A phenylalanine sits beside a histidine, aromatic ring next to aromatic ring in the sequence, in a helix near the C-terminal end of our target, an XRE family transcriptional regulator from Bacteroides.

The target sequence is: MNRIEFSQQLIVQRESAGIGKNELCRLTGFTFNQLQYLEKASNNYNINLVCTYLAAIKSKMVLLKGKKRKVICDFEGFADWMTSTRKLEYTQRALADKAGITYVTIANIESKKHIVRIDTLLKIVDVLGYTIKIENNEHFDPSSNREKRTVYPYNI

The 67-residue minibinder we start from is: GDRDRAKRILEDQKAFFERNLGPGSSQYKFFKELFEAIEAKNLFNPDSENYQQFRGWARTIIRRLQQ

Structure prediction before any mutation:
Amino acid sequence: MNRIEFSQQLIVQRESAGIGKNELCRLTGFTFNQLQYLEKASNNYNINLVCTYLAAIKSKMVLLKGKKRKVICDFEGFADWMTSTRKLEYTQRALADKAGITYVTIANIESKKHIVRIDTLLKIVDVLGYTIKIENNEHFDPSSNREKRTVYPYNI
Amino acid sequence: GDRDRAKRILEDQKAFFERNLGPGSSQYKFFKELFEAIEAKNLFNPDSENYQQFRGWARTIIRRLQQ
Repeated sequence: MNRIEFSQQLIVQRESAGIGKNELCRLTGFTFNQLQYLEKASNNYNINLVCTYLAAIKSKMVLLKGKKRKVICDFEGFADWMTSTRKLEYTQRALADKAGITYVTIANIESKKHIVRIDTLLKIVDVLGYTIKIENNEHFDPSSNREKRTVYPYNI
Repeated sequence: GDRDRAKRILEDQKAFFERNLGPGSSQYKFFKELFEAIEAKNLFNPDSENYQQFRGWARTIIRRLQQ
């Protein structure tokens, strides 16, 4: 999966939740331009922006491999998962070689010196044999007056 | 215990939001909505995915406000 495809999944999820761009900006603190760059895949946005986006639409990012399941809520959680999962199969250099990423980049992510960006995240996840799924977070449904939402068709 | 510590972390984040955001701000209102959902379902558990996601969102917003 590439950055363009990932950004499209974010848009689909946001629209399914019935949350417009202006409301998303209010909940996340994104400027409208920051949101547009993220949704159009115009820049190599970082994982914390992804997790903030998803939390605002009551959704979560899940990494899946067979029966293994990990919810990623921020960069620190990703870095810890990456380190633990990599150590089962690869050295840092072997992962870097397989992913087409510099060794220094891998080391800086795992030491939490540099926040991982989406392109690097997608390469690492793929080499480690995981798939990414965006899920609804059913436990974030407060008891306010909420029954049903209108869902807009994606092609309007 | 672990639940008490998890609750104290979110209460500290609540105090930060109250100090740095007005009661009418969408971010503060959303924080309160999520905090109440965690409280109502007794999800103050550091291993809970909902607690982790809520704390992760709040931490990201706090970092942006502190820069």

Every structure here, like every gain, loss or tie in binding, is a computational estimate rather than a measurement.

F30V with E49Y, in the binder's second and third helices, is predicted to loosen its hold on the target. Neither the starting design nor this mutant settles into a reliable binding position, so contacts cannot tell us why. We stay with the start.

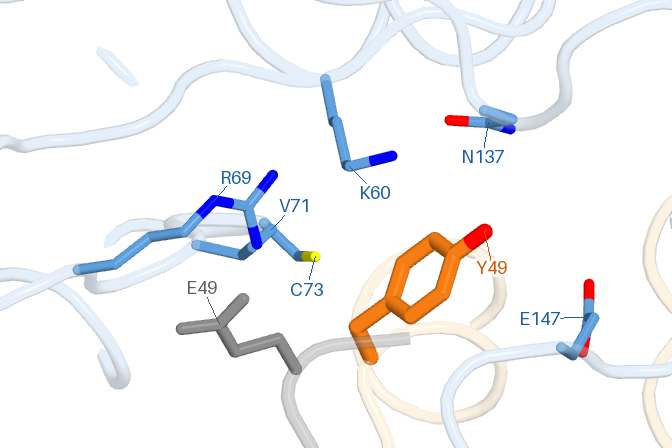
E49Y near target K60, R69 and V71, with the old side chain in gray, the new one in orange and target residues in blue. Only one of the repeated predictions is pictured each time, with dashes for its possible hydrogen bonds; the discussion ignores those that don't recur across predictions.

The Q27M change, in the second helix, is computed to be about neutral for binding. It replaces a polar amide with a greasy thioether, but the binder's placement is uncertain either way, and the mutation is dropped.

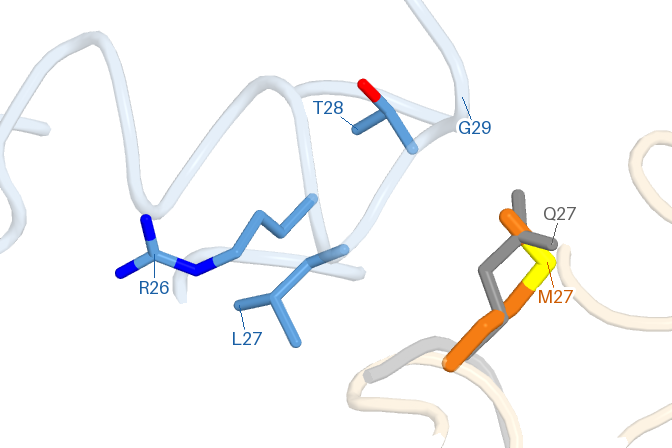
Q27M with target R26, L27, T28 and G29.

T60F, built from the starting design, makes a far stronger predicted binder. Where there was no dependable complex, the new ring on the third helix now lies against target F30, L49 and T52. I infer that this largely nonpolar patch rewards a big hydrophobic side chain, which can bury much more surface than threonine. This becomes the best design so far.

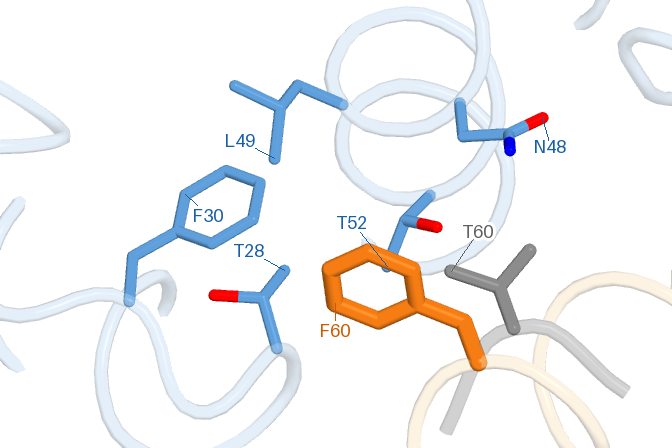
T60F with target F30, N48, L49 and T52.

The calculations indicate that N50E, also in the third helix, neither favors nor disfavors the complex appreciably. The asparagine hydrogen-bonds to target N137 and touches F140, while the longer glutamate bonds to H139 and rests against both H139 and F140. It looks like an even exchange of polar partners, and asparagine stays.

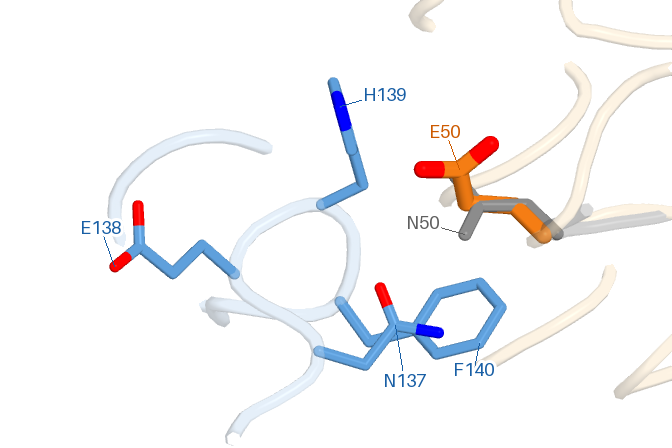
N50E with target N137, H139 and F140.

F30M with E33R leaves the modelled grip far looser than in the best design so far. The binder's F30 lies against target L27, A55, A56 and K58, of which methionine keeps only L27 and A56. Its E33 forms a salt bridge with target K58, whereas arginine, though it reaches target P142, puts positive charge beside that lysine. Lost packing and repulsion could each contribute, and both mutations are discarded.

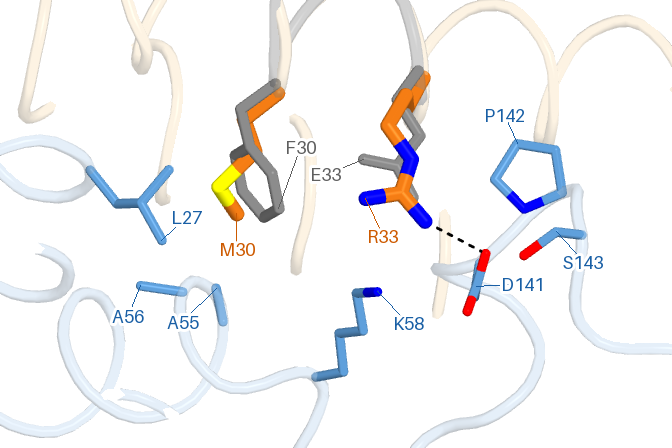
F30M and E33R with target L27, A55, A56, K58 and P142.

S26A with Q53V greatly helps predicted binding. In the second helix, the serine only grazes target R26 and L27, while alanine sits against R26. In the third, glutamine touches target A55 and C73 and hydrogen-bonds to N137 and the S59 backbone; valine gives up those bonds and nestles among A55, K60 and C73. Elsewhere, binder F54 meets target F140, binder F30 leaves A55, and binder N50 loses its bond to N137.

Compact nonpolar side chains may simply fit better here, at less cost in shed water, though I cannot divide the credit between them. Both are carried forward.

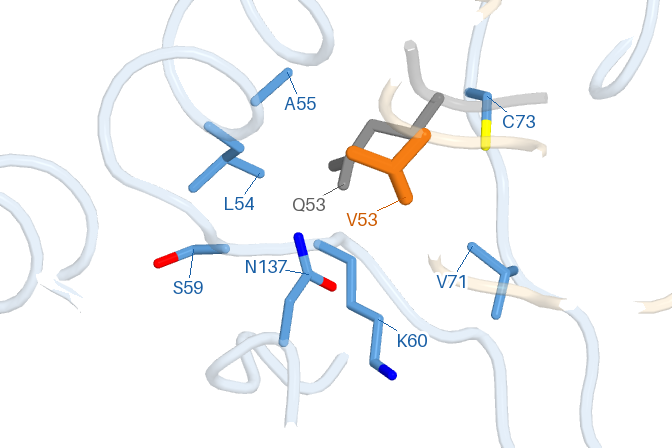
Q53V with target A55, S59, K60, C73 and N137.

F30Y with E49R, made from this new best design so far, gives a far weaker computed binder with no trustworthy placement. Beforehand, binder F30 touches target L27, A56 and K58, and binder E49 lies against V71, salt-bridged to K60 and R69 despite the nearby target E135. Arginine would face those bases with a like charge, and tyrosine adds a hydroxyl to a mostly nonpolar contact. Either could be responsible, and neither is kept.

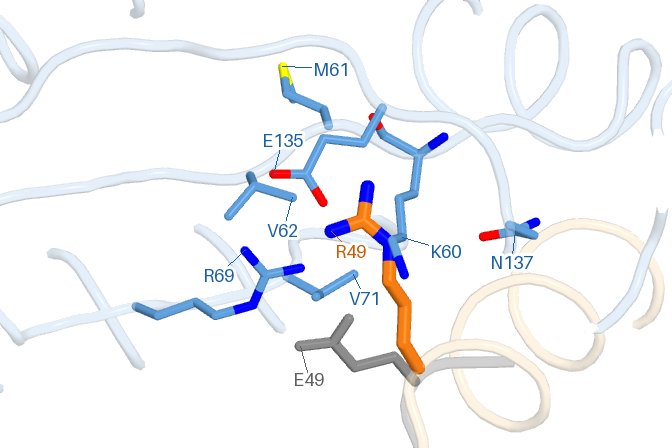
E49R, laid onto the earlier design's pose, with target K60, R69, V71 and E135.

Q27N with F30Y strongly disfavors complex formation in the calculations. Binder Q27 normally hydrogen-bonds to the backbone of target R26 and leans on L27. The mutant docks differently, with its asparagine bonded to the backbone of target N155 and its tyrosine against Y152. Both changes look conservative, but a shorter reach or an extra hydroxyl may be enough to upset the original fit. We keep neither.

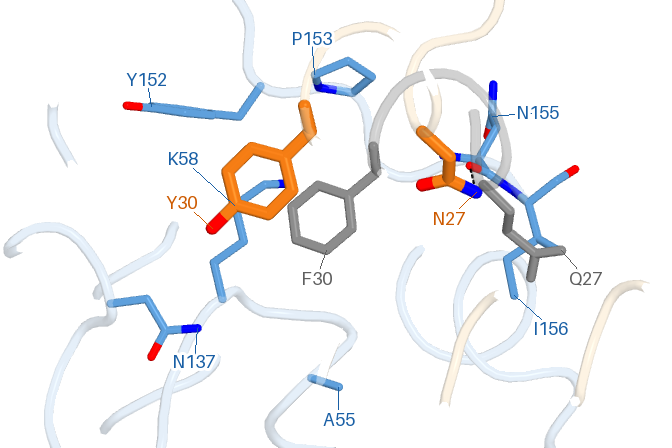
F30Y and Q27N with target Y152, P153, N155 and I156.

E49P with R59L is expected to slacken the binder's hold greatly. Proline still touches target V71 but loses the salt bridges to K60 and R69. Further along the third helix, R59 pairs with target D74, while leucine finds no lasting partner. The loss of charge pairing is a plausible cause, and proline may also strain the helix. The mutant is set aside.

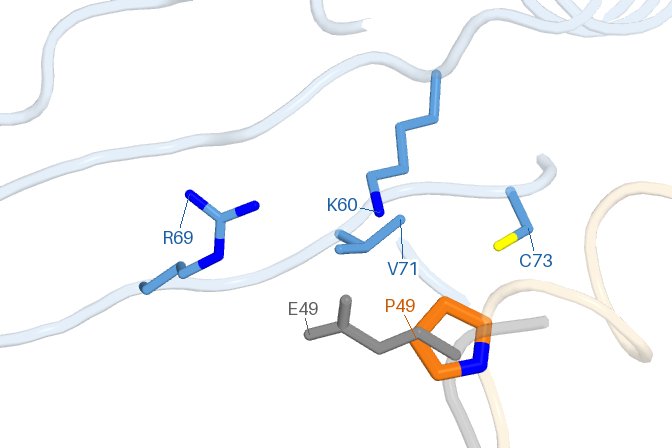
E49P with target K60, R69, V71 and C73.

Q27I with F30L badly hurts predicted binding, and the binder no longer has a well-defined place on the target. Isoleucine cannot make the side-chain hydrogen bond to the backbone of target R26, and leucine lacks the broad ring that lay over L27, A56 and K58. Hydrophobicity alone seems insufficient for this pair of positions, so both revert.

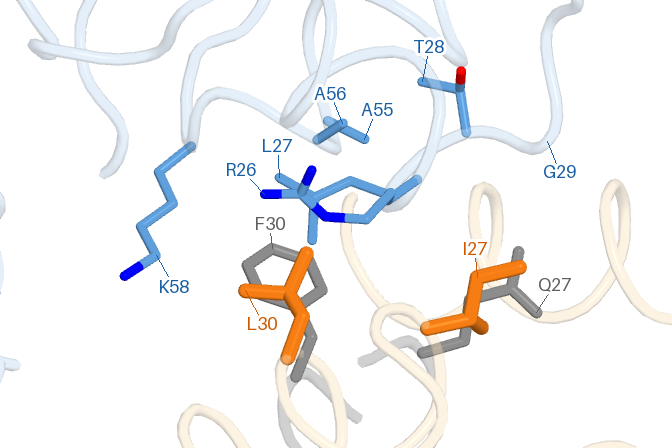
F30L and Q27I with target R26, L27, A56 and K58.

N50E with R64K, built from the best design so far, is modelled as the stronger binder. Glutamate keeps the asparagine's contacts with target H139 and F140 and adds a hydrogen bond to H139. At the end of the third helix, lysine preserves the arginine's bond to the backbone of target G29 and also lies against that residue. Binder V53 now touches target F140, which binder F54 leaves, and binder F30 loses K58.

N50E alone was neutral earlier, but it then cost a bond to target N137 that has since gone anyway. The gain could therefore come from that changed setting, from the lysine, or from both, and we carry the pair forward.

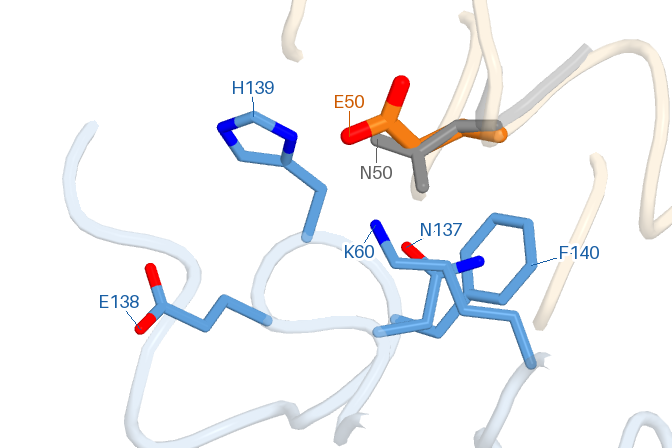
N50E with target N137, H139 and F140.

By calculation, Q27P with W57Y weighs heavily against the complex. Proline loses the bond to the backbone of target R26 and only brushes R26 and L27. In the third helix, tyrosine keeps the tryptophan's bond to the L27 backbone and its contact with A55, adding contact with target L27 and T52, while binder F30 picks up A55 and K58. The contacts alone explain so large a drop poorly; proline may disturb the second helix, or the smaller ring may bury less surface. Neither mutation stays.

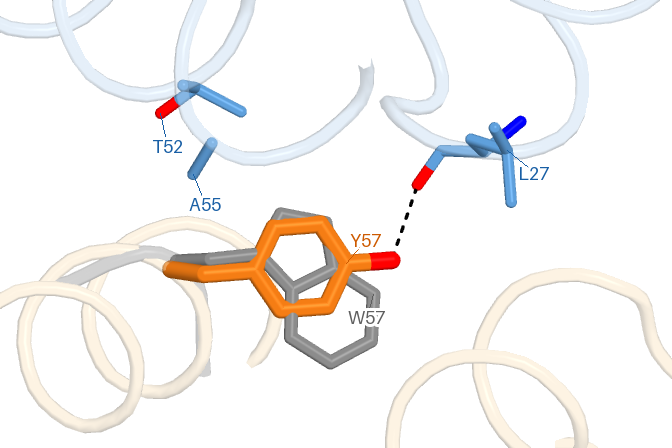
W57Y with target L27, T52 and A55.

E49R with F60E leaves the predicted hold far looser, with no credible docking. Arginine again reverses the charge facing target K60 and R69. Glutamate replaces the ring seated among target F30, N48, L49 and T52, where a carboxylate would be costly to bury. Either might suffice, and the best design so far stands.

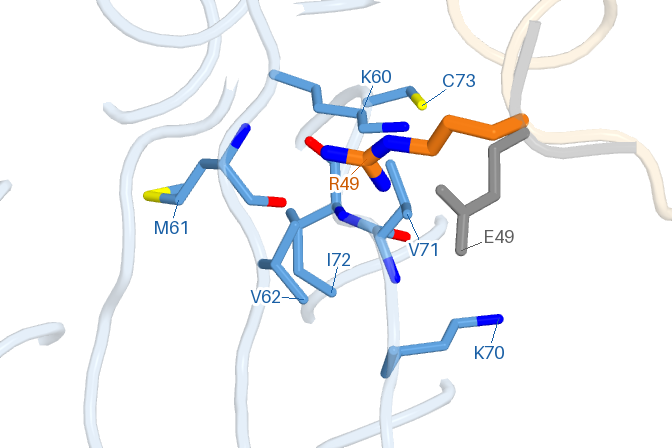
E49R, laid onto the earlier design's pose, with target K60, V62 and V71.

E49K with R63V is computed to hurt binding severely, again leaving the placement unresolved. Lysine offers a positive charge to target K60 and R69, and valine cannot make the salt bridge from binder R63, on the third helix, to target E76. Broken charge complementarity is the likely explanation, and both are rejected.

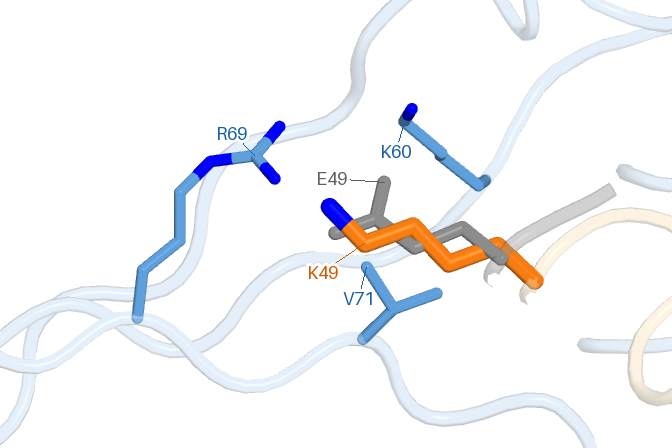
E49K with target K60, R69 and V71.

R59K, made from the best design so far, is predicted to bind about as strongly. Lysine keeps the salt bridge to target D74, rests against it, and also reaches E76. The positive charge seems to matter more than which side chain carries it. Arginine stays.

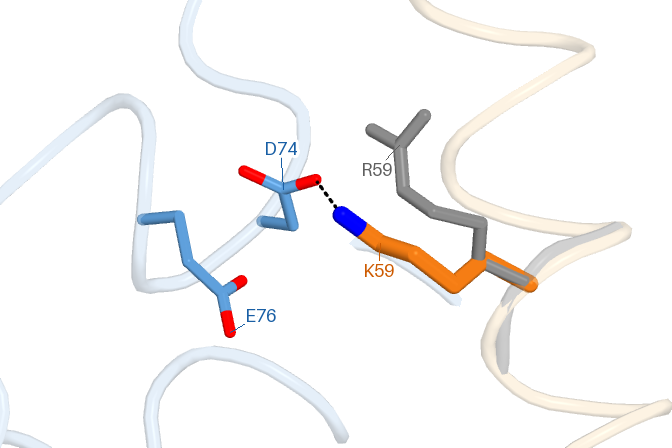
R59K with target D74 and E76.

The calculations find R8K essentially neutral toward complex formation. This position in the binder's first helix makes no persistent contact with the target as either residue, and the charge is unchanged, so that is unsurprising. It is not carried forward.

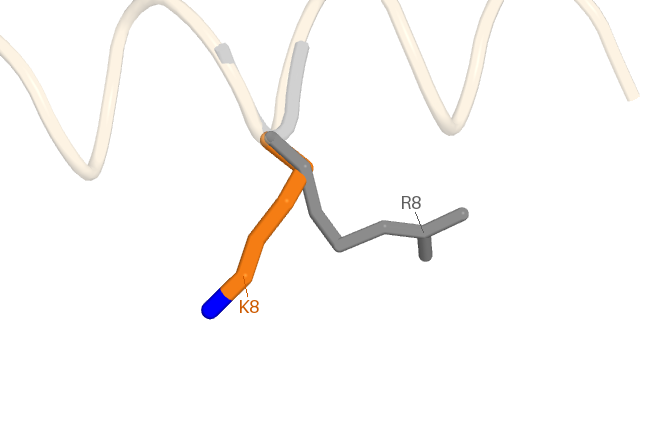
R8K, with no target residue close enough to be drawn.

The best design overall carries S26A, N50E, Q53V, T60F and R64K. It is predicted to bind far better than the start, through a confidently modelled interface.

Its sequence is: GDRDRAKRILEDQKAFFERNLGPGSAQYKFFKELFEAIEAKNLFNPDSEEYQVFRGWARFIIRKLQQ

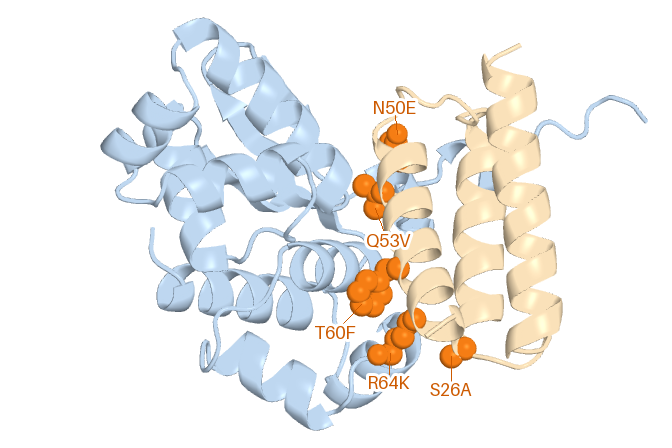
The whole final complex, with the target in pale blue, the binder in pale orange and the side chains that differ from the start as orange spheres.

The predictions favor a binder that lays hydrophobic side chains across this target and edges them with matched charges. The clearest preference is for a large nonpolar ring at binder position 60, against target F30, L49 and T52. The favored design also has a compact valine at 53 over target A55 and C73, alanine at 26, and phenylalanine at 30 against L27 and A56. Binder L34, A37, I38 and V53 gather around target F140, with binder E50 bonded to the neighboring H139. Binder Q27, W57 and K64 hydrogen-bond to the target backbone at R26, L27 and G29, respectively.

For charge, the predictions favor acids at binder 49, facing target K60 and R69, and at 33, facing K58. They favor bases at 59, where arginine and lysine both serve, and at 63, facing target D74 and E76 respectively. They argue against reversing or removing those charges, putting an acid at 60, introducing proline into the contacting helices, or replacing binder F30, although each of these warnings rests on paired mutations whose separate effects remain unknown.